# A minibinder against a DUF2577 family protein from Sporosarcina

An aspartate on a loop marks the binding site of this target, a DUF2577 family protein from an unclassified Sporosarcina. Beside it run strands bearing isoleucines, a valine and a histidine. A 69-residue minibinder was modelled against this surface. All structures and binding outcomes here were computed, and none was measured.

Target sequence: MAEKDGLTELAKLFKKNENKTIPSITTGIVEALPPTPVIRISDIITLDKTQLVFASNLISGYERNIKFTDTDCGITTTDSDGGDNASPHSHGIKTLNVDTLMQWTDTLVIGDEVIVIPVADGQLYHVIDKAVRFE

Starting binder: SNMTLDELLEKLKKELKADPGASVSDEQFQALVDLLEEMIKRDPAARERIIKSLQELIELMERYKAANQ

The loop after the binder's first helix met that aspartate, the target's Asp121, while the second and third helices covered neighbouring surface. Each step mutated the current lead, initially the starting binder, and was judged against it.

## The binder loop and the rim of the site

Step 1 put phenylalanine in place of the binder's Asp19, a loop residue that hydrogen-bonded to the backbone of the target's Asp121 despite their like charges. This binder was predicted to underperform the current lead by a wide margin, and no reliable bound arrangement emerged. Phenylalanine removed the repulsion but could not make the side-chain hydrogen bond, which may have mattered more.

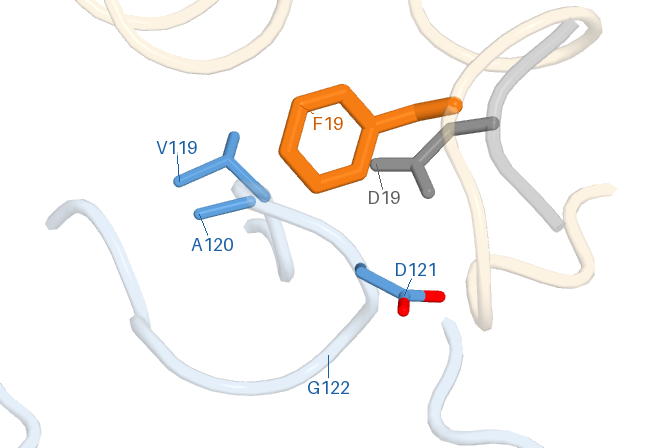
Phenylalanine in place of Asp19, overlaid on the earlier pose near the target's Ala120 and Asp121, with the old side chain gray, the new one orange and target residues blue. Here and below, any dashes link polar atoms that lie close in one sampled model; a bond that most other predictions lack is treated as absent in the text.

Step 2 tried serine in place of Glu38, which only grazed the target's Phe134 from helix 2. The predicted grip loosened sharply, and the binder could not be placed with confidence. So faint a contact does not explain the loss, although serine is the poorer helix former.

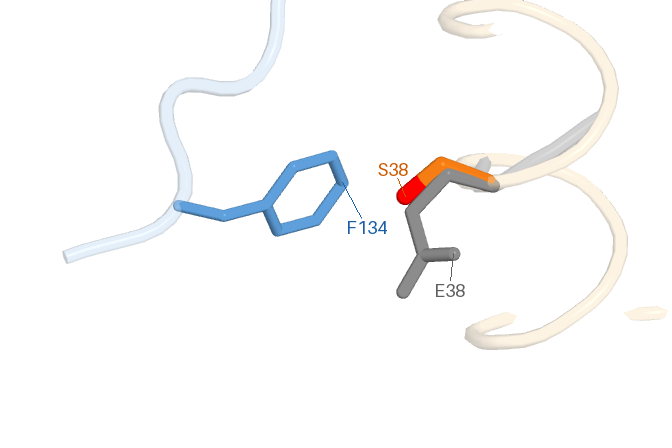
Serine in place of Glu38, overlaid on the earlier pose beside the target's Phe134.

Step 3 combined lysine in place of Ser23 with glutamine in place of Met61. The loop serine shared a backbone hydrogen bond with the target's Pro23, and the helix 3 methionine lay against the target's Val119. The computed strength of binding shrank greatly, leaving no dependable model of the complex. Either the altered loop or the more polar side chain at 61 could have been responsible.

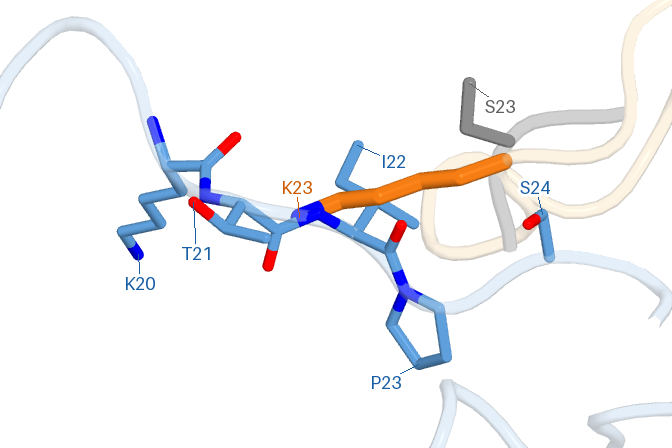
Lysine in place of Ser23, overlaid on the earlier pose near the target's Ile22, Pro23 and Ser24.

Step 4 took lysine in place of Ser23 alone, at the same backbone link to the target's Pro23. Under this mutation the interface was expected to become weaker, and its geometry was again uncertain. A backbone bond needs no particular side chain, so lysine perhaps disturbed the loop's shape. The milder loss suggested that Gln61 had added to the damage in step 3. The starting binder remained the current lead.

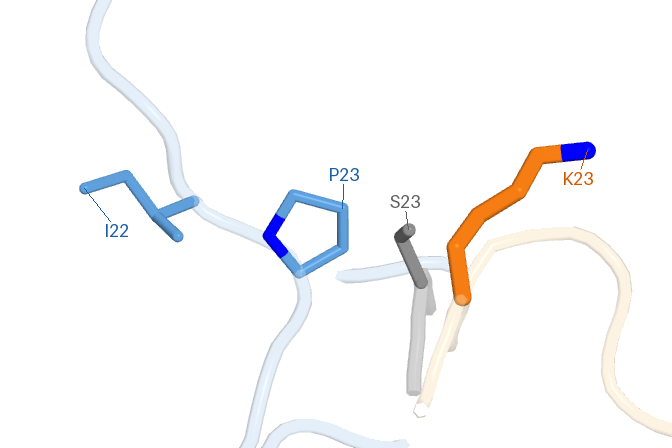
Lysine in place of Ser23, with the target's Ile22 and Pro23.

## Polar contacts of helix 3 and the turn of the loop

Step 5 introduced asparagine in place of Ser53 in helix 3. The serine touched the target's Ile128 and hydrogen-bonded to its backbone and to the target's Asn57. Predicted binding persisted essentially unchanged. Asparagine kept both bonds and leaned on the target's Ala55 instead of Ile128, while the binder's Lys52 gained a bond to the target's Ser56. Either small polar residue apparently served, and the mutation was not kept.

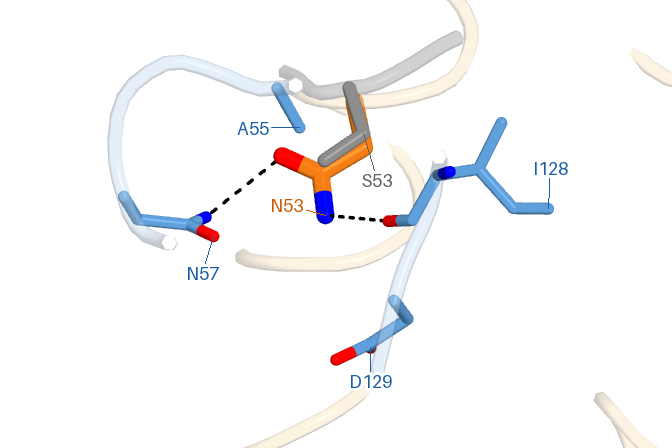
Asparagine in place of Ser53, among the target's Ala55, Asn57, Ile128 and Asp129.

Step 6 set glutamate in place of Pro20, a loop residue that just brushed the target's Asp121. The mutation was predicted to weaken the interaction severely, and no trustworthy complex was found. It plausibly cost the loop its proline rigidity while bringing another negative charge toward Asp121.

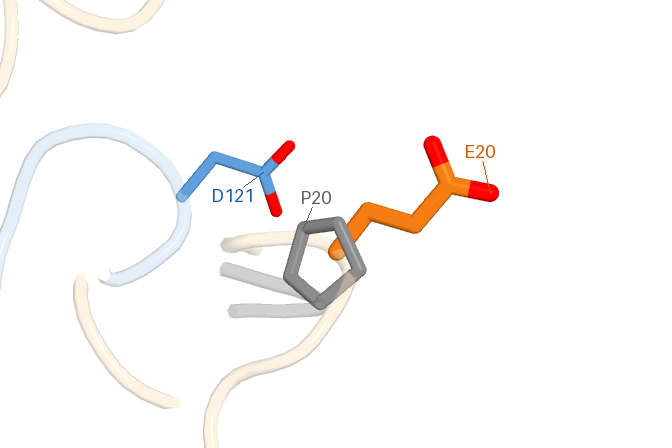
Glutamate in place of Pro20, overlaid on the earlier pose beside the target's Asp121.

Step 7 made two mutations in helix 3, leucine in place of Glu56 and phenylalanine in place of Tyr64. The glutamate hydrogen-bonded to the side chain and backbone of the target's Ser56, and the tyrosine rested on the target's Ala120 and Asp121. In the calculation this binder fell far short of the current lead and found no settled position. Leucine could not replace the bonds to Ser56, a plausible cause, but neither mutation was tested alone.

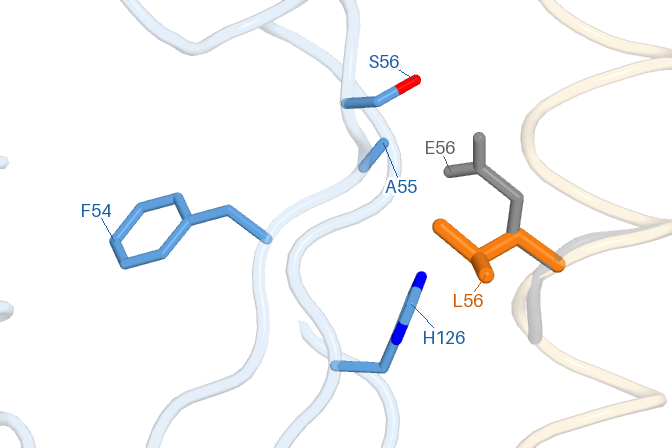
Leucine in place of Glu56, overlaid on the earlier pose near the target's Ala55, Ser56 and His126.

Step 8 placed lysine in place of Ala22, which lightly touched the target's Pro23 and Pro118 from the loop. The modelled grip loosened drastically, with no credible docking. A long, charged side chain probably suited the space by two nonpolar prolines poorly. None of these mutations was carried forward.

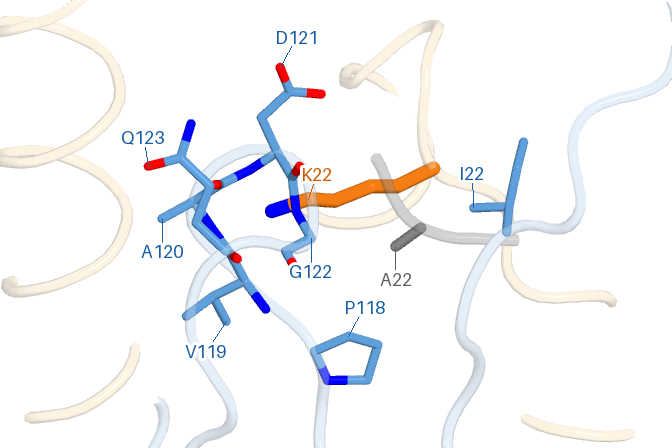
Lysine in place of Ala22, overlaid on the earlier pose near the target's Ile22, Pro118 and Asp121.

## Helix 3 across the target's strands

Step 9 paired threonine in place of Leu60 with tryptophan in place of Tyr64. The leucine lay against the target's Val53, and the tyrosine against its Ala120 and Asp121. The predicted strength of binding grew, and this variant became the current lead. Thr60 now met the target's His126, while Trp64 kept the tyrosine's partners. A smaller, polar residue may have suited the histidine, and a broader ring may have covered the loop better, but their contributions could not be separated.

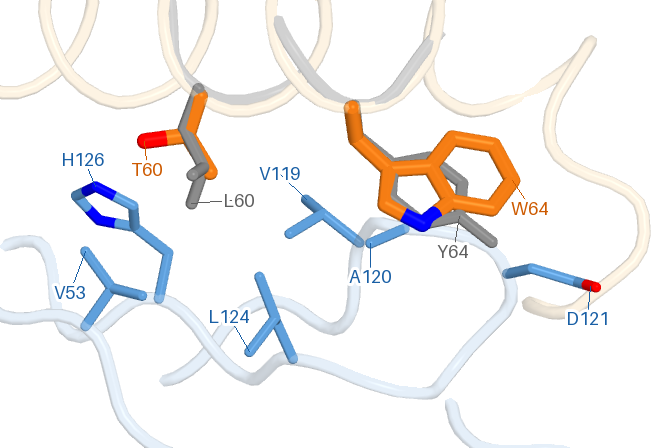
Threonine in place of Leu60 and tryptophan in place of Tyr64, with the old binder overlaid on the new pose near the target's Val53, Ala120, Asp121 and His126.

Step 10 tested tyrosine in place of Leu57, which sat against the target's Ile117 and His126. The computed interface became much weaker, and the binder's placement was unresolved. The ring was probably too large for the gap between helix and strands, so Leu57 stayed.

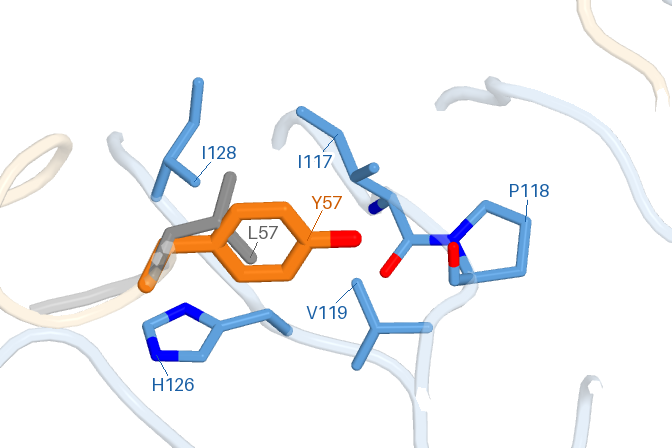
Tyrosine in place of Leu57, overlaid on the earlier pose near the target's Ile117, His126 and Ile128.

Step 11 tried valine in place of Leu57, the same neighbour of the target's Ile117 and His126. Binding was predicted to improve, making this the current lead. Valine retained only the His126 contact, but the backbone of the binder's Arg49 regained a hydrogen bond to the target's Asn57. A shorter nonpolar side chain may have let the helix seat better, consistent with the tyrosine result.

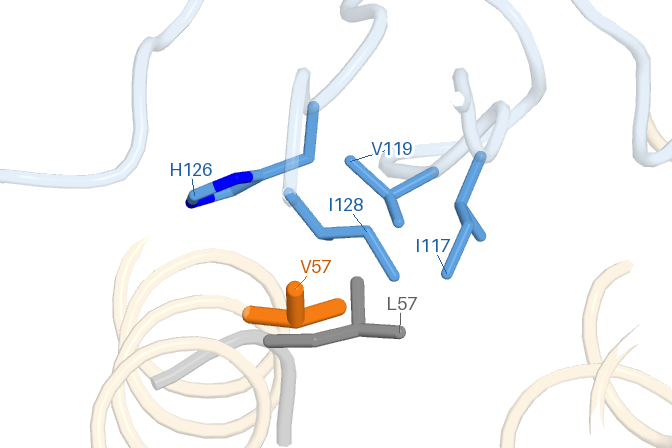
Valine in place of Leu57, with the target's Ile117, Val119, His126 and Ile128.

Step 12 put arginine in place of Lys52, which in the current lead scarcely reached the target's Ser56. The mutation left the predicted interaction about where it was and was not retained. Arginine hydrogen-bonded to the target's Ser56 and Tyr62, but it approached the target's positive Arg64, and the binder's Ser53 lost its bond to the target's Asn57. The gains and costs seemed to cancel.

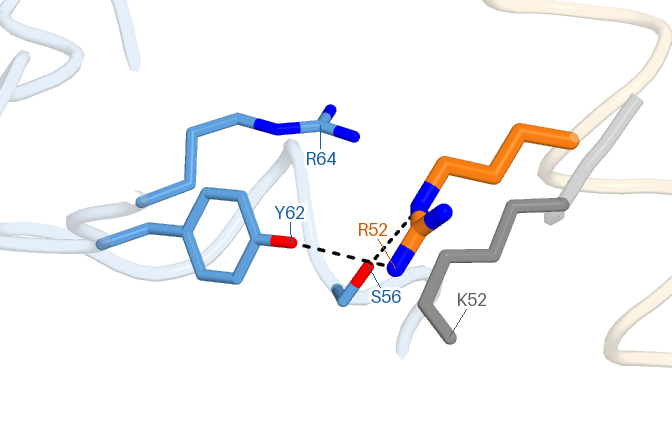
Arginine in place of Lys52, with the target's Ser56, Tyr62 and Arg64.

## The nonpolar surface around the target's Ile117 and Pro118

Step 13 introduced threonine in place of Leu16, which pressed against the target's Ile117 from helix 1. This binder was predicted to underperform the current lead. Threonine made no lasting target contact, and the binder's Asp19 lost a hydrogen bond to the backbone of the target's Ala120. Leucine's nonpolar reach probably helped hold the adjoining loop in position.

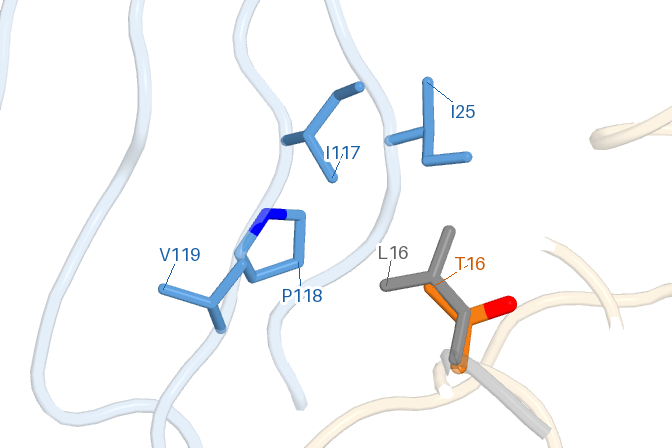
Threonine in place of Leu16, near the target's Ile25, Ile117 and Pro118.

Step 14 set tryptophan in place of Ala22, by now resting on the target's Pro118. The computed grip loosened. Tryptophan found no stable partner, and the backbone bond between the binder's Ser23 and the target's Pro23 disappeared, suggesting that the large ring displaced the loop.

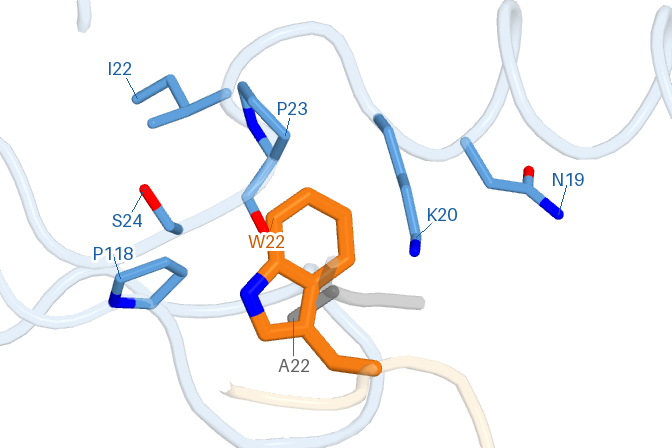
Tryptophan in place of Ala22, near the target's Ile22, Pro23 and Pro118.

Step 15 joined methionine in place of Ser53 with serine in place of Val57. Ser53 had touched the target's Ile128 and bonded to its backbone and to the target's Asn57, while Val57 met the target's His126. The predicted strength of binding shrank steeply, and no convincing complex formed. The pair removed both a hydrogen-bonding hydroxyl and a nonpolar contact, so neither could be blamed alone. The lead from step 11 stood.

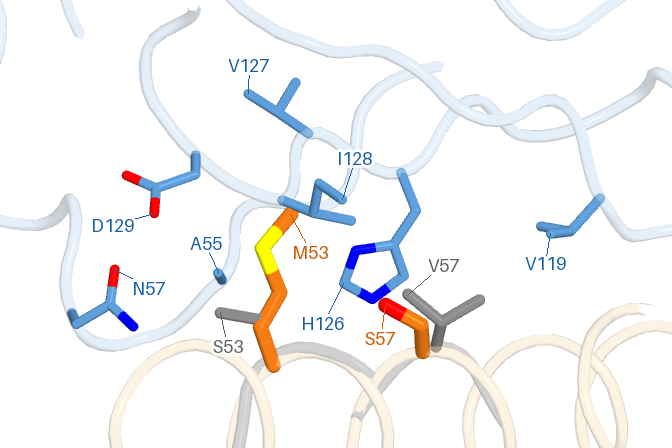
Methionine in place of Ser53 and serine in place of Val57, overlaid on the earlier pose near the target's Asn57, His126 and Ile128.

Step 16 tried valine in place of Ala22, the loop's contact with the target's Pro118. The modelled interface became stronger, and the variant took over as the current lead. Valine kept that contact, and the binder's Leu16 gained one with the target's Ile25. A modest nonpolar addition apparently filled space that accommodated neither lysine nor tryptophan.

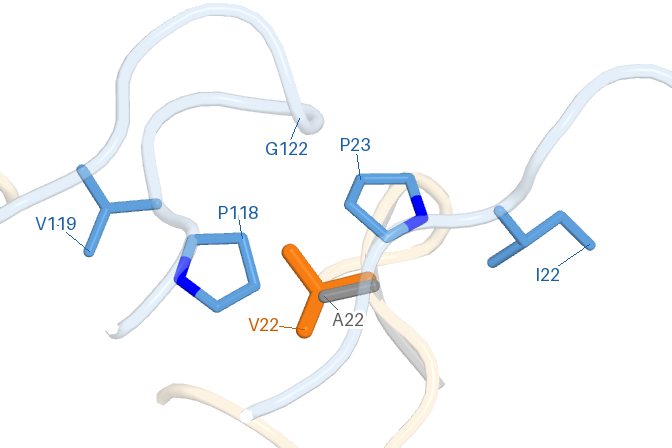
Valine in place of Ala22, with the target's Ile22, Pro23 and Pro118.

Step 17 put phenylalanine in place of Val22, again at the target's Pro118. Predicted binding deteriorated, so valine stayed. The ring reached the target's Pro23 as well, and the binder's Pro20 and Met39 gained contacts with the target's Asp121 and Val132, respectively. However, the binder's Leu16 left the target's Ile25, and its Ser23 lost both a contact with the target's Ile22 and the backbone bond to Pro23. As with tryptophan, bulk seemed to push the loop out of register.

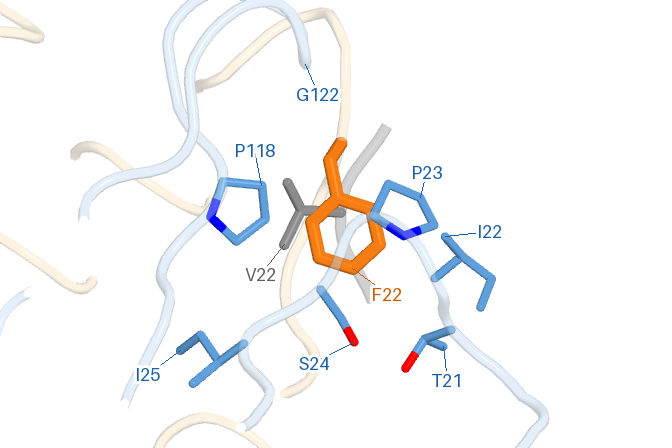
Phenylalanine in place of Val22, among the target's Ile22, Pro23, Ile25 and Pro118.

Step 18 tested phenylalanine in place of Val24, a loop residue lying against the target's Ile25. The mutation had no clear effect on the predicted interaction and was not kept. Phenylalanine made no consistent target contact, which suggested that this position contributed little.

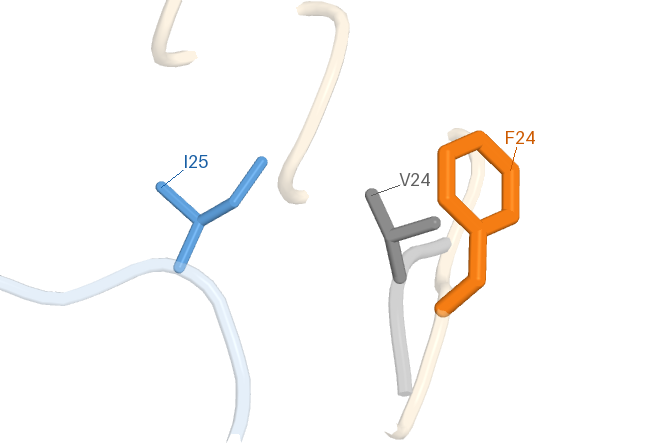
Phenylalanine in place of Val24, beside the target's Ile25.

## The assembled interface

The best design was the lead from step 16, carrying Val22, Val57, Thr60 and Trp64. It was predicted to bind far better than the starting binder, with a confidently modelled interface in which Thr60 also hydrogen-bonded to the target's His126.

Final binder: SNMTLDELLEKLKKELKADPGVSVSDEQFQALVDLLEEMIKRDPAARERIIKSLQEVIETMERWKAANQ

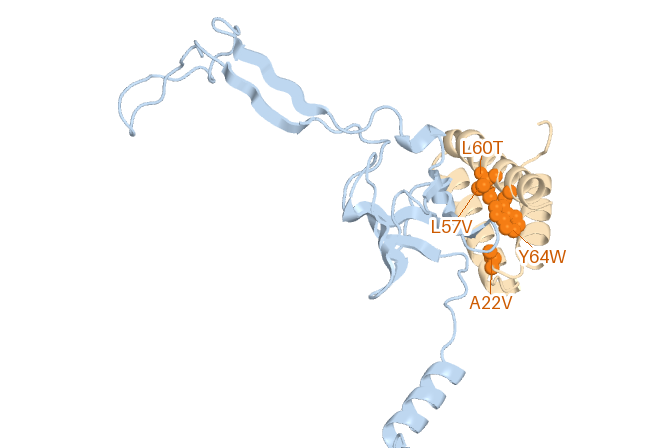
The whole final complex, with the target pale blue, the binder pale orange and the side chains that differ from the start as orange spheres.

## What the target asks of a binder

The predictions favored a closely fitted binder loop, with Asp19 and the Gly21 backbone bonding to the target's Ala120–Asp121 turn, proline at 20, and Ser23 holding the backbone link to the target's Pro23. They favored a compact nonpolar residue at 22, best of all valine among those tried, and leucine at 16 against the target's Ile25 and Ile117.

In helix 3 they favored a small hydrogen-bonding residue at 53, valine at 57, and Thr60 with Trp64 as a pair. The best model also retained Glu56 at the target's Ser56, Met61 at its Val119 and a salt bridge from Arg49 to its Asp129, though their individual worth was not isolated. In helix 2, glutamate was preferred to serine at 38. Positions 24 and 52 tolerated the substitutions tried.

The predictions disfavored aromatic bulk at 19, 22 and 57, new charges at 20, 22 and 23, and a short polar residue at 16. Added contacts brought no predicted gain when they came at the expense of existing hydrogen bonds.